The target is a YceI-like domain-containing protein from Bacteroidota. Its binding site pairs a helical stretch, rich in acidic and polar side chains, with a largely hydrophobic loop and a few neighbouring residues.

Target sequence: MKRLLFLSLFIIGFFAFTHAQDATINSVKAKTTFFSVAPLEDISAVTNEATSSINKNTGQITVRIPIKSFDFPDELMEEHFNDNYLESDKFPMATFTGKITNPVDWKRLGKIDVTADGVLNIHGVNQQRTIAGSLIVGNNGVQLDSKFKVKLADFNIKIPKLVFQKIAESIDVTCQFVYEAK

The starting design is a 73-residue minibinder: MKELLKFTEKEGIEFPNKSKEEQEKTIKLFEKLRKEVKAIFKSGKSENPEEVKEVLFFVKTFLLYGRRIMKNQ

Modelled complex:
Amino acid sequence: MKRLLFLSLFIIGFFAFTHAQDATINSVKAKTTFFSVAPLEDISAVTNEATSSINKNTGQITVRIPIKSFDFPDELMEEHFNDNYLESDKFPMATFTGKITNPVDWKRLGKIDVTADGVLNIHGVNQQRTIAGSLIVGNNGVQLDSKFKVKLADFNIKIPKLVFQKIAESIDVTCQFVYEAK
Amino acid sequence: MKELLKFTEKEGIEFPNKSKEEQEKTIKLFEKLRKEVKAIFKSGKSENPEEVKEVLFFVKTFLLYGRRIMKNQ
């Protein structure tokens, strides 16, 4: 009597656990670009090393960006970015953890505009953000595109004022993720 | 370190008006300063690591600025 009840509870618990994990899709390709326009100091960099996951049942989304993976055309600018702007030895990752706020029909092919509410962490500083993007649902997977602006002061990135050069106070971020087909 | 910051600011203002030879000499000076200040920063031995970091910021910013001025002239 007790052994049959124990086996029934084990089977039910195992089945529920495996169904929850099947809802998560992980990125298989990524491109993150940032760009800042200022007189005499245009900054651009690209990384393909960012990762993202989406839980299709809950709408939970995570993004992780290794700061040192950003590739700059200028080696001095890359050093400056890592050492003096982001302090990437101390704060190696930028992250976003949030939830897609609008309903998504994951079985309907096509493009849907989405928003996500969550916490953006840059330079070790948390900021609540609503970030807009687009999902492209296809037969062979899902693509996410997003573009947003980051004010450096919001993340305690201190930019000294210089009389001979104006330094950009914000950057434009573009994120592209391709997720595995499930 | 405050005197080096003041020097860097003065050089930044004067740099566009320098001859090409003087500009090249100034860039070489700041490359030497960058190496020396970076070594102090990486050593961890400074009594004021935040001031050293600020100096390193100014020197690198000057180098990037100066190189762009020379490229555009």

Every structure and binding outcome here comes from prediction, and nothing has been measured.

The binder's third helix supplies most of the interface, touching both the target's helical stretch (L76 to Y85) and its loop around P160 to I167. Helix 2 adds contacts to the former and helix 1 to the latter. Each trial makes one mutation in the parent sequence, meaning the best design so far, and is compared with it.

Trial 1, R68→I, is predicted to weaken binding greatly. On helix 3, the binder's R68 lies against target L40 and E41 and hydrogen-bonds to the L40 backbone. Isoleucine is shorter and its side chain cannot make that bond, which may explain why the variant has no reliable placement on the target. The parent sequence stays.

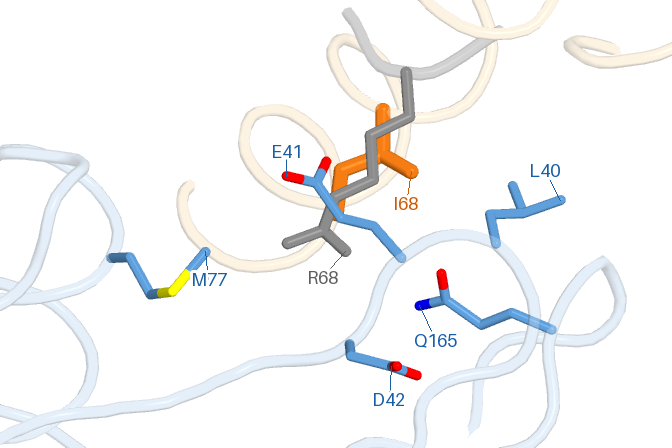
R68→I near target L40 and E41, with the old side chain in gray, the new one in orange and target residues in blue. Dashes in these pictures mark polar contacts in a single prediction; the text follows the consensus of the predictions, so the two can differ.

With K60→Q in trial 2, the modelled interaction gets much weaker. The binder's K60, on helix 3, rests against target L76, E79 and H80, forms salt bridges with E79 and D83, and hydrogen-bonds to N84. Glutamine gives up the charge and probably offers little in return. Its complex is too uncertain to read, and the mutation is dropped.

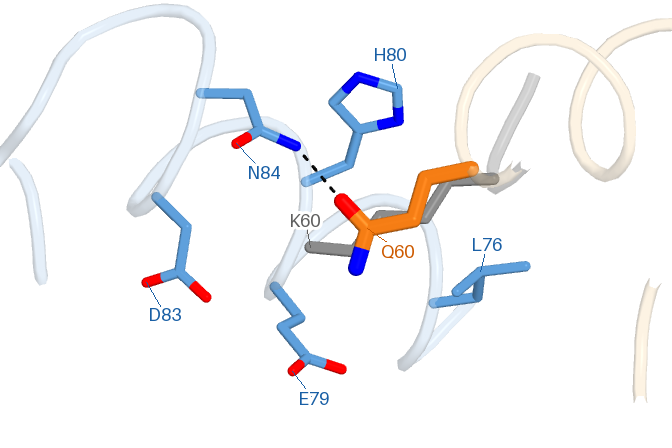
K60→Q beside target L76, E79, H80, D83 and N84.

Trial 3 makes R67→Y, which is predicted to be very harmful. R67 on helix 3 only grazes target L76, and the tyrosine variant yields no dependable binding position. So slight a contact does not explain so large a loss. R67 remains.

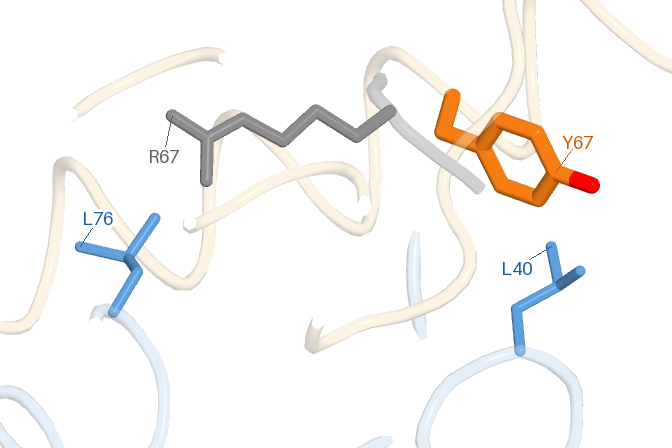
R67→Y, overlaid on the parent's pose, near target L40 and L76.

In trial 4, E9→Y, predicted binding is weaker. The binder's E9 sits on helix 1 against V163 in the target loop. An aromatic ring might seem suited to a hydrophobic neighbour, but it could be too bulky here. With no trustworthy model of the new contacts, that is only a guess, and E9 stays.

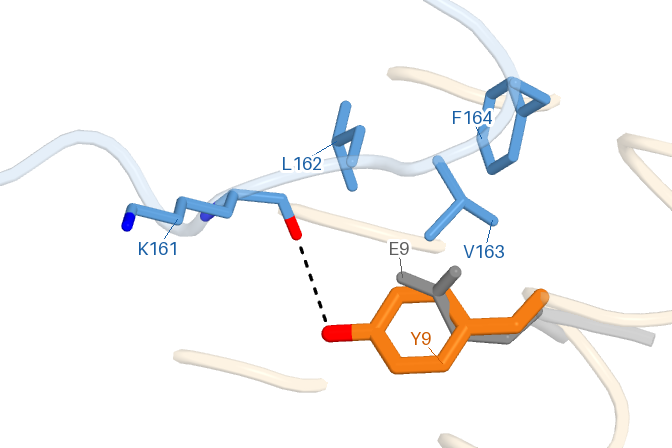
E9→Y beside target K161, L162, V163 and F164.

R34→E, in trial 5, is predicted to weaken binding sharply. From helix 2, R34 leans on target L76 and forms a salt bridge with E79. Glutamate would replace that attraction with repulsion between like charges, a plausible reason the variant cannot be placed with confidence. It is discarded.

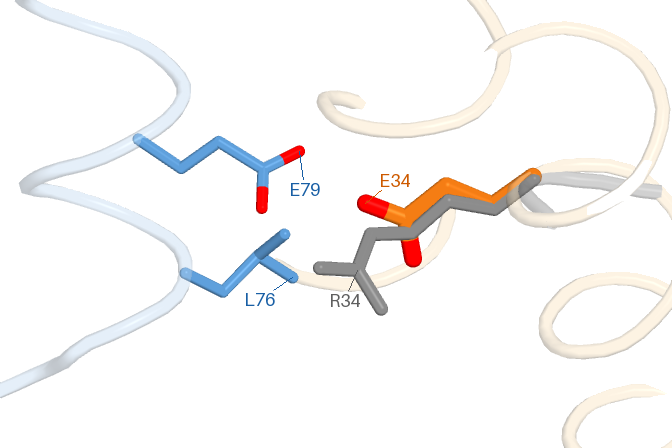
R34→E, overlaid on the parent's pose, near target L76 and E79.

Trial 6 brings F58→Y, which is predicted to be harmless but no real help. F58 on helix 3 lies against target P160 and L162, and tyrosine touches the same residues. The ring is retained and the added hydroxyl finds no evident partner, consistent with the unchanged result. The parent sequence keeps F58.

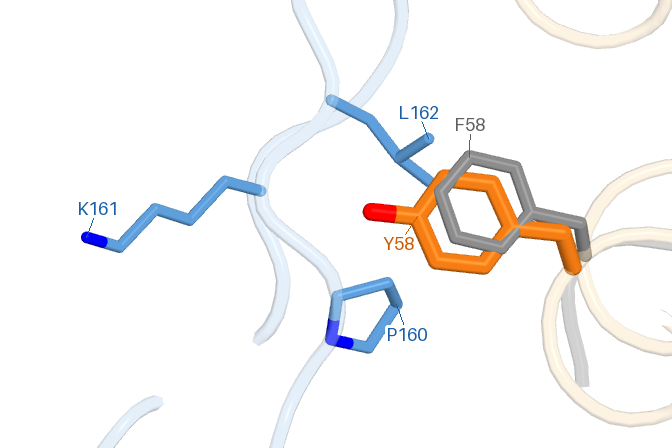
F58→Y beside target P160, K161 and L162.

For trial 7 the mutation is F58→V, and the modelled interaction gets much stronger. Valine still meets target P160 and L162, while the binder's T61 gains contact with target I167. Since the two aromatic residues fare alike, a reasonable inference is that a smaller hydrophobic side chain lets helix 3 settle more snugly against the loop. This variant becomes the parent sequence.

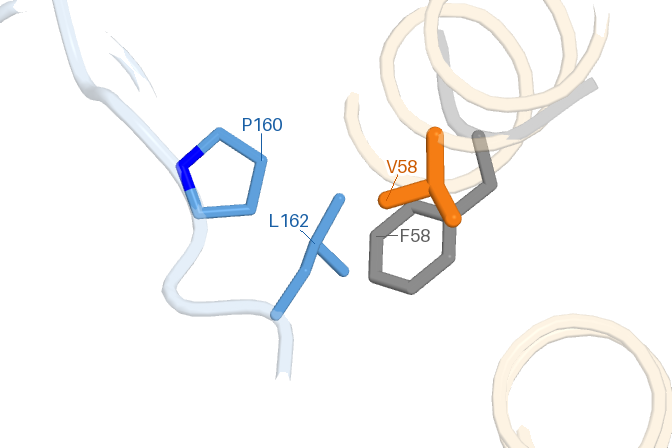
F58→V beside target P160 and L162.

Trial 8, K60→Y, is predicted to strengthen binding. In the current parent, K60 still pairs with target E79 and D83 and hydrogen-bonds to N84. Tyrosine surrenders those bonds, but keeps contact with E79 and H80, reaches L76 and hydrogen-bonds to E79. Elsewhere on the binder, K42 forms a salt bridge with target D83, L56 meets N84, and T61 touches Q165 while losing its hydrogen bond to H80.

Position 60 therefore does not seem to require a charge. A broad ring with a polar tip may compensate for its loss in a way that glutamine, tried on the earlier parent, could not. Y60 is carried forward alongside V58.

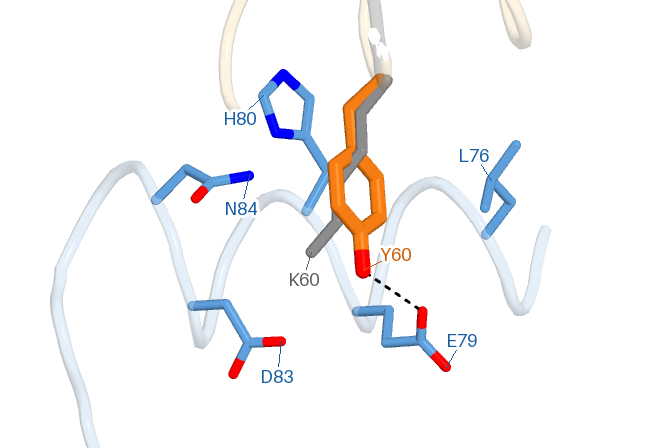
K60→Y beside target L76, E79, H80, D83 and N84.

Predicted binding is much weaker after F62→Q in trial 9. The binder's F62, on helix 3, rests against target F164, pairing aromatic surfaces that benefit from being shielded from water. Polar glutamine is probably a poor substitute, and no well-defined complex emerges. F62 is retained.

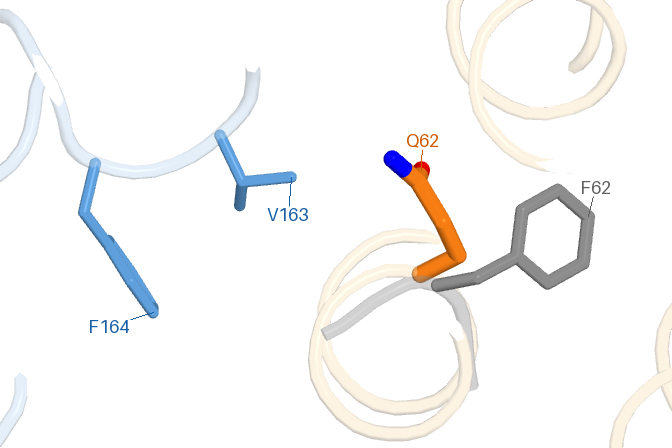
F62→Q beside target V163 and F164.

Trial 10 tests R34→H, and it is predicted to be very harmful. Here R34 holds its salt bridge to target E79. Histidine is shorter and mostly uncharged at neutral pH, and the variant's position on the target is uncertain. Together with the glutamate result, this suggests a need for a long, positive side chain, since even a neutral replacement loses heavily. R34 stays.

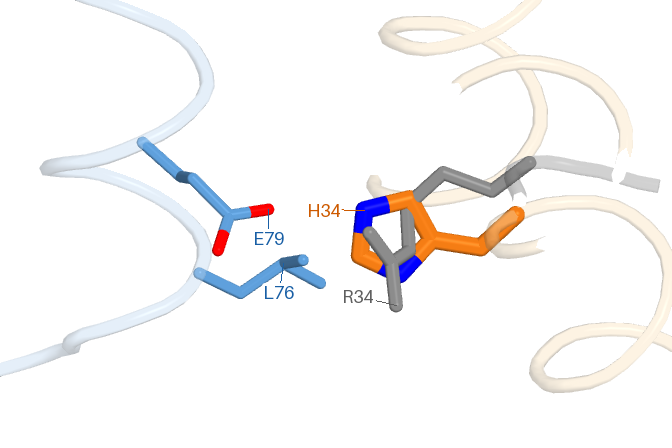
R34→H, overlaid on the parent's pose, near target L76 and E79.

In trial 11, E9→D, the modelled interaction gets far weaker. By now the binder's E9 lies along target L162, V163 and F164 and hydrogen-bonds to the V163 backbone. Aspartate keeps the charge but is one carbon shorter, and gives no reliable complex. As tyrosine also did worse, glutamate's particular reach and shape probably matter. The parent sequence is unchanged.

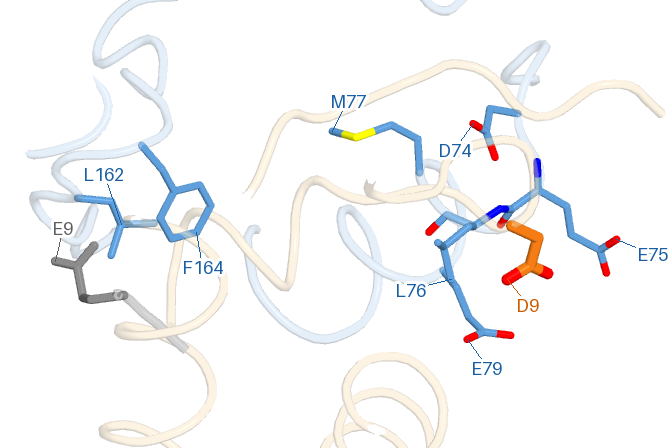
E9→D, overlaid on the parent's pose, with target L162, F164 and residues from D74 to E79.

R68→E, the mutation in trial 12, is predicted to weaken binding severely. In this parent, R68 keeps its contacts with target L40 and E41, including the backbone bond, and also forms a salt bridge with E41 and a hydrogen bond to Q165. Glutamate would face E41 with a like charge, and the variant has no clear binding position. Both it and isoleucine lack arginine's long, positive, hydrogen-donating side chain, the likely common cause. R68 is kept.

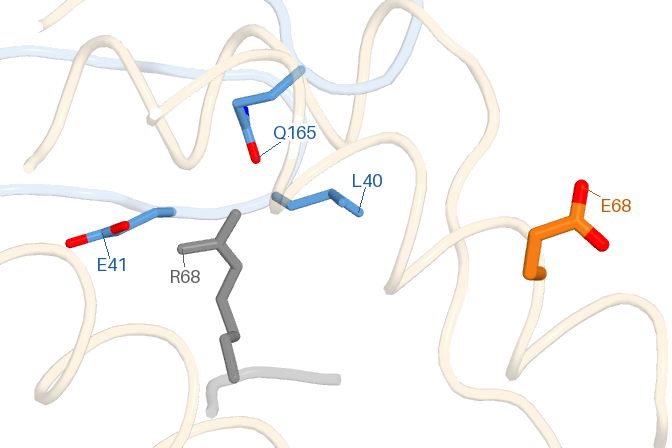
R68→E, overlaid on the parent's pose, near target L40, E41 and Q165.

Trial 13 introduces L63→F, and predicted binding is much weaker. L63 on helix 3 only brushes target L76, and the variant cannot be placed dependably. The larger ring might crowd the interface or the binder's own helices, but the contacts leave the cause open. The mutation is set aside.

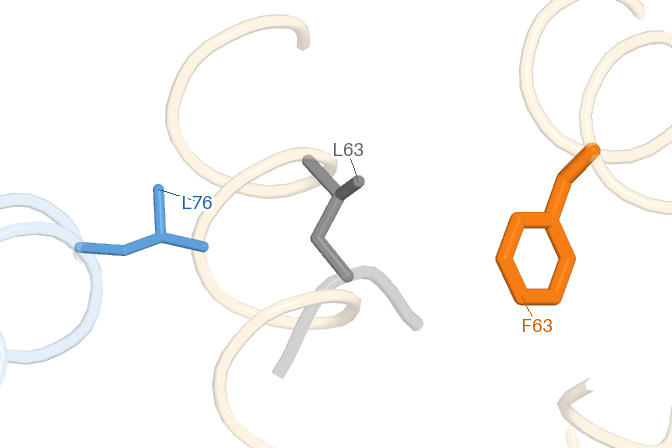
L63→F, overlaid on the parent's pose, near target L76.

With K6→E in trial 14, predicted binding is essentially unchanged. Neither side chain at this helix 1 position makes lasting contact with the target, which probably explains why reversing the charge is tolerated. The binder's R34 picks up contact with target L76, to no clear benefit, and the parent sequence keeps K6.

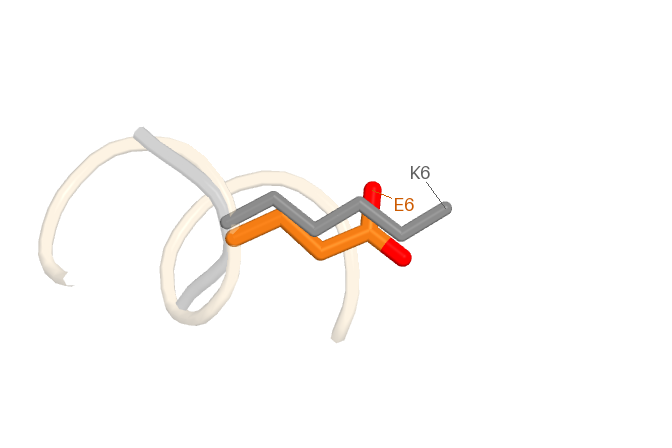
K6→E, with no target residue near enough to be drawn.

Trial 15, L56→K, is predicted to be helpful. On helix 3, L56 merely lies against target N84, whereas lysine hydrogen-bonds to N84 and to the backbone of D83. The binder's T61 regains its hydrogen bond to target H80, although its K42 loses salt bridges with target D83 and D89. A flexible hydrogen-bond donor seems to suit this polar patch better than leucine does, and the mutation is adopted.

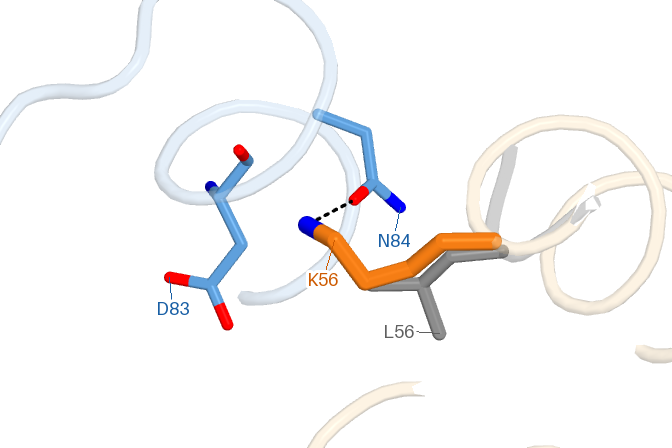
L56→K beside target D83 and N84.

The best design overall combines F58→V, K60→Y and L56→K. Its interface is modelled with confidence, and its predicted binding is much stronger than that of the starting design.

Final sequence: MKELLKFTEKEGIEFPNKSKEEQEKTIKLFEKLRKEVKAIFKSGKSENPEEVKEVKFVVYTFLLYGRRIMKNQ

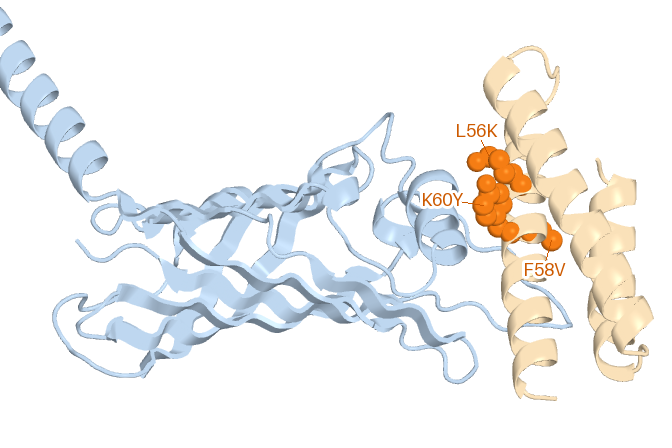
The whole final complex, with the target in pale blue, the binder in pale orange and side chains that differ from the start as orange spheres.

Against this target, the predictions favor a binder whose third helix meets each part of the site with matching chemistry. Facing the hydrophobic loop, they favor a small nonpolar residue at binder position 58, against target P160 and L162, and phenylalanine at 62, against F164. Glutamate at 9 on helix 1 reaches the same loop's backbone. The binder's F57, T61, L64 and Y65 also carry much of the modelled interface, though no trial varies them.

Along the target's helical stretch, the preferred choices are tyrosine at binder position 60, covering L76, E79 and H80, lysine at 56, bonding to D83 and N84, and arginine at 34, pairing with E79. Arginine at 68 holds the edge of the site at target L40 and E41.

The predictions argue against shorter, neutral or acidic replacements for those arginines, glutamine at 60 or 62, aspartate or tyrosine at 9, and a bulky ring at 58. They also disfavor aromatic swaps for the binder's L63 and R67, so a light contact should not be taken as a sign that a position is free to change.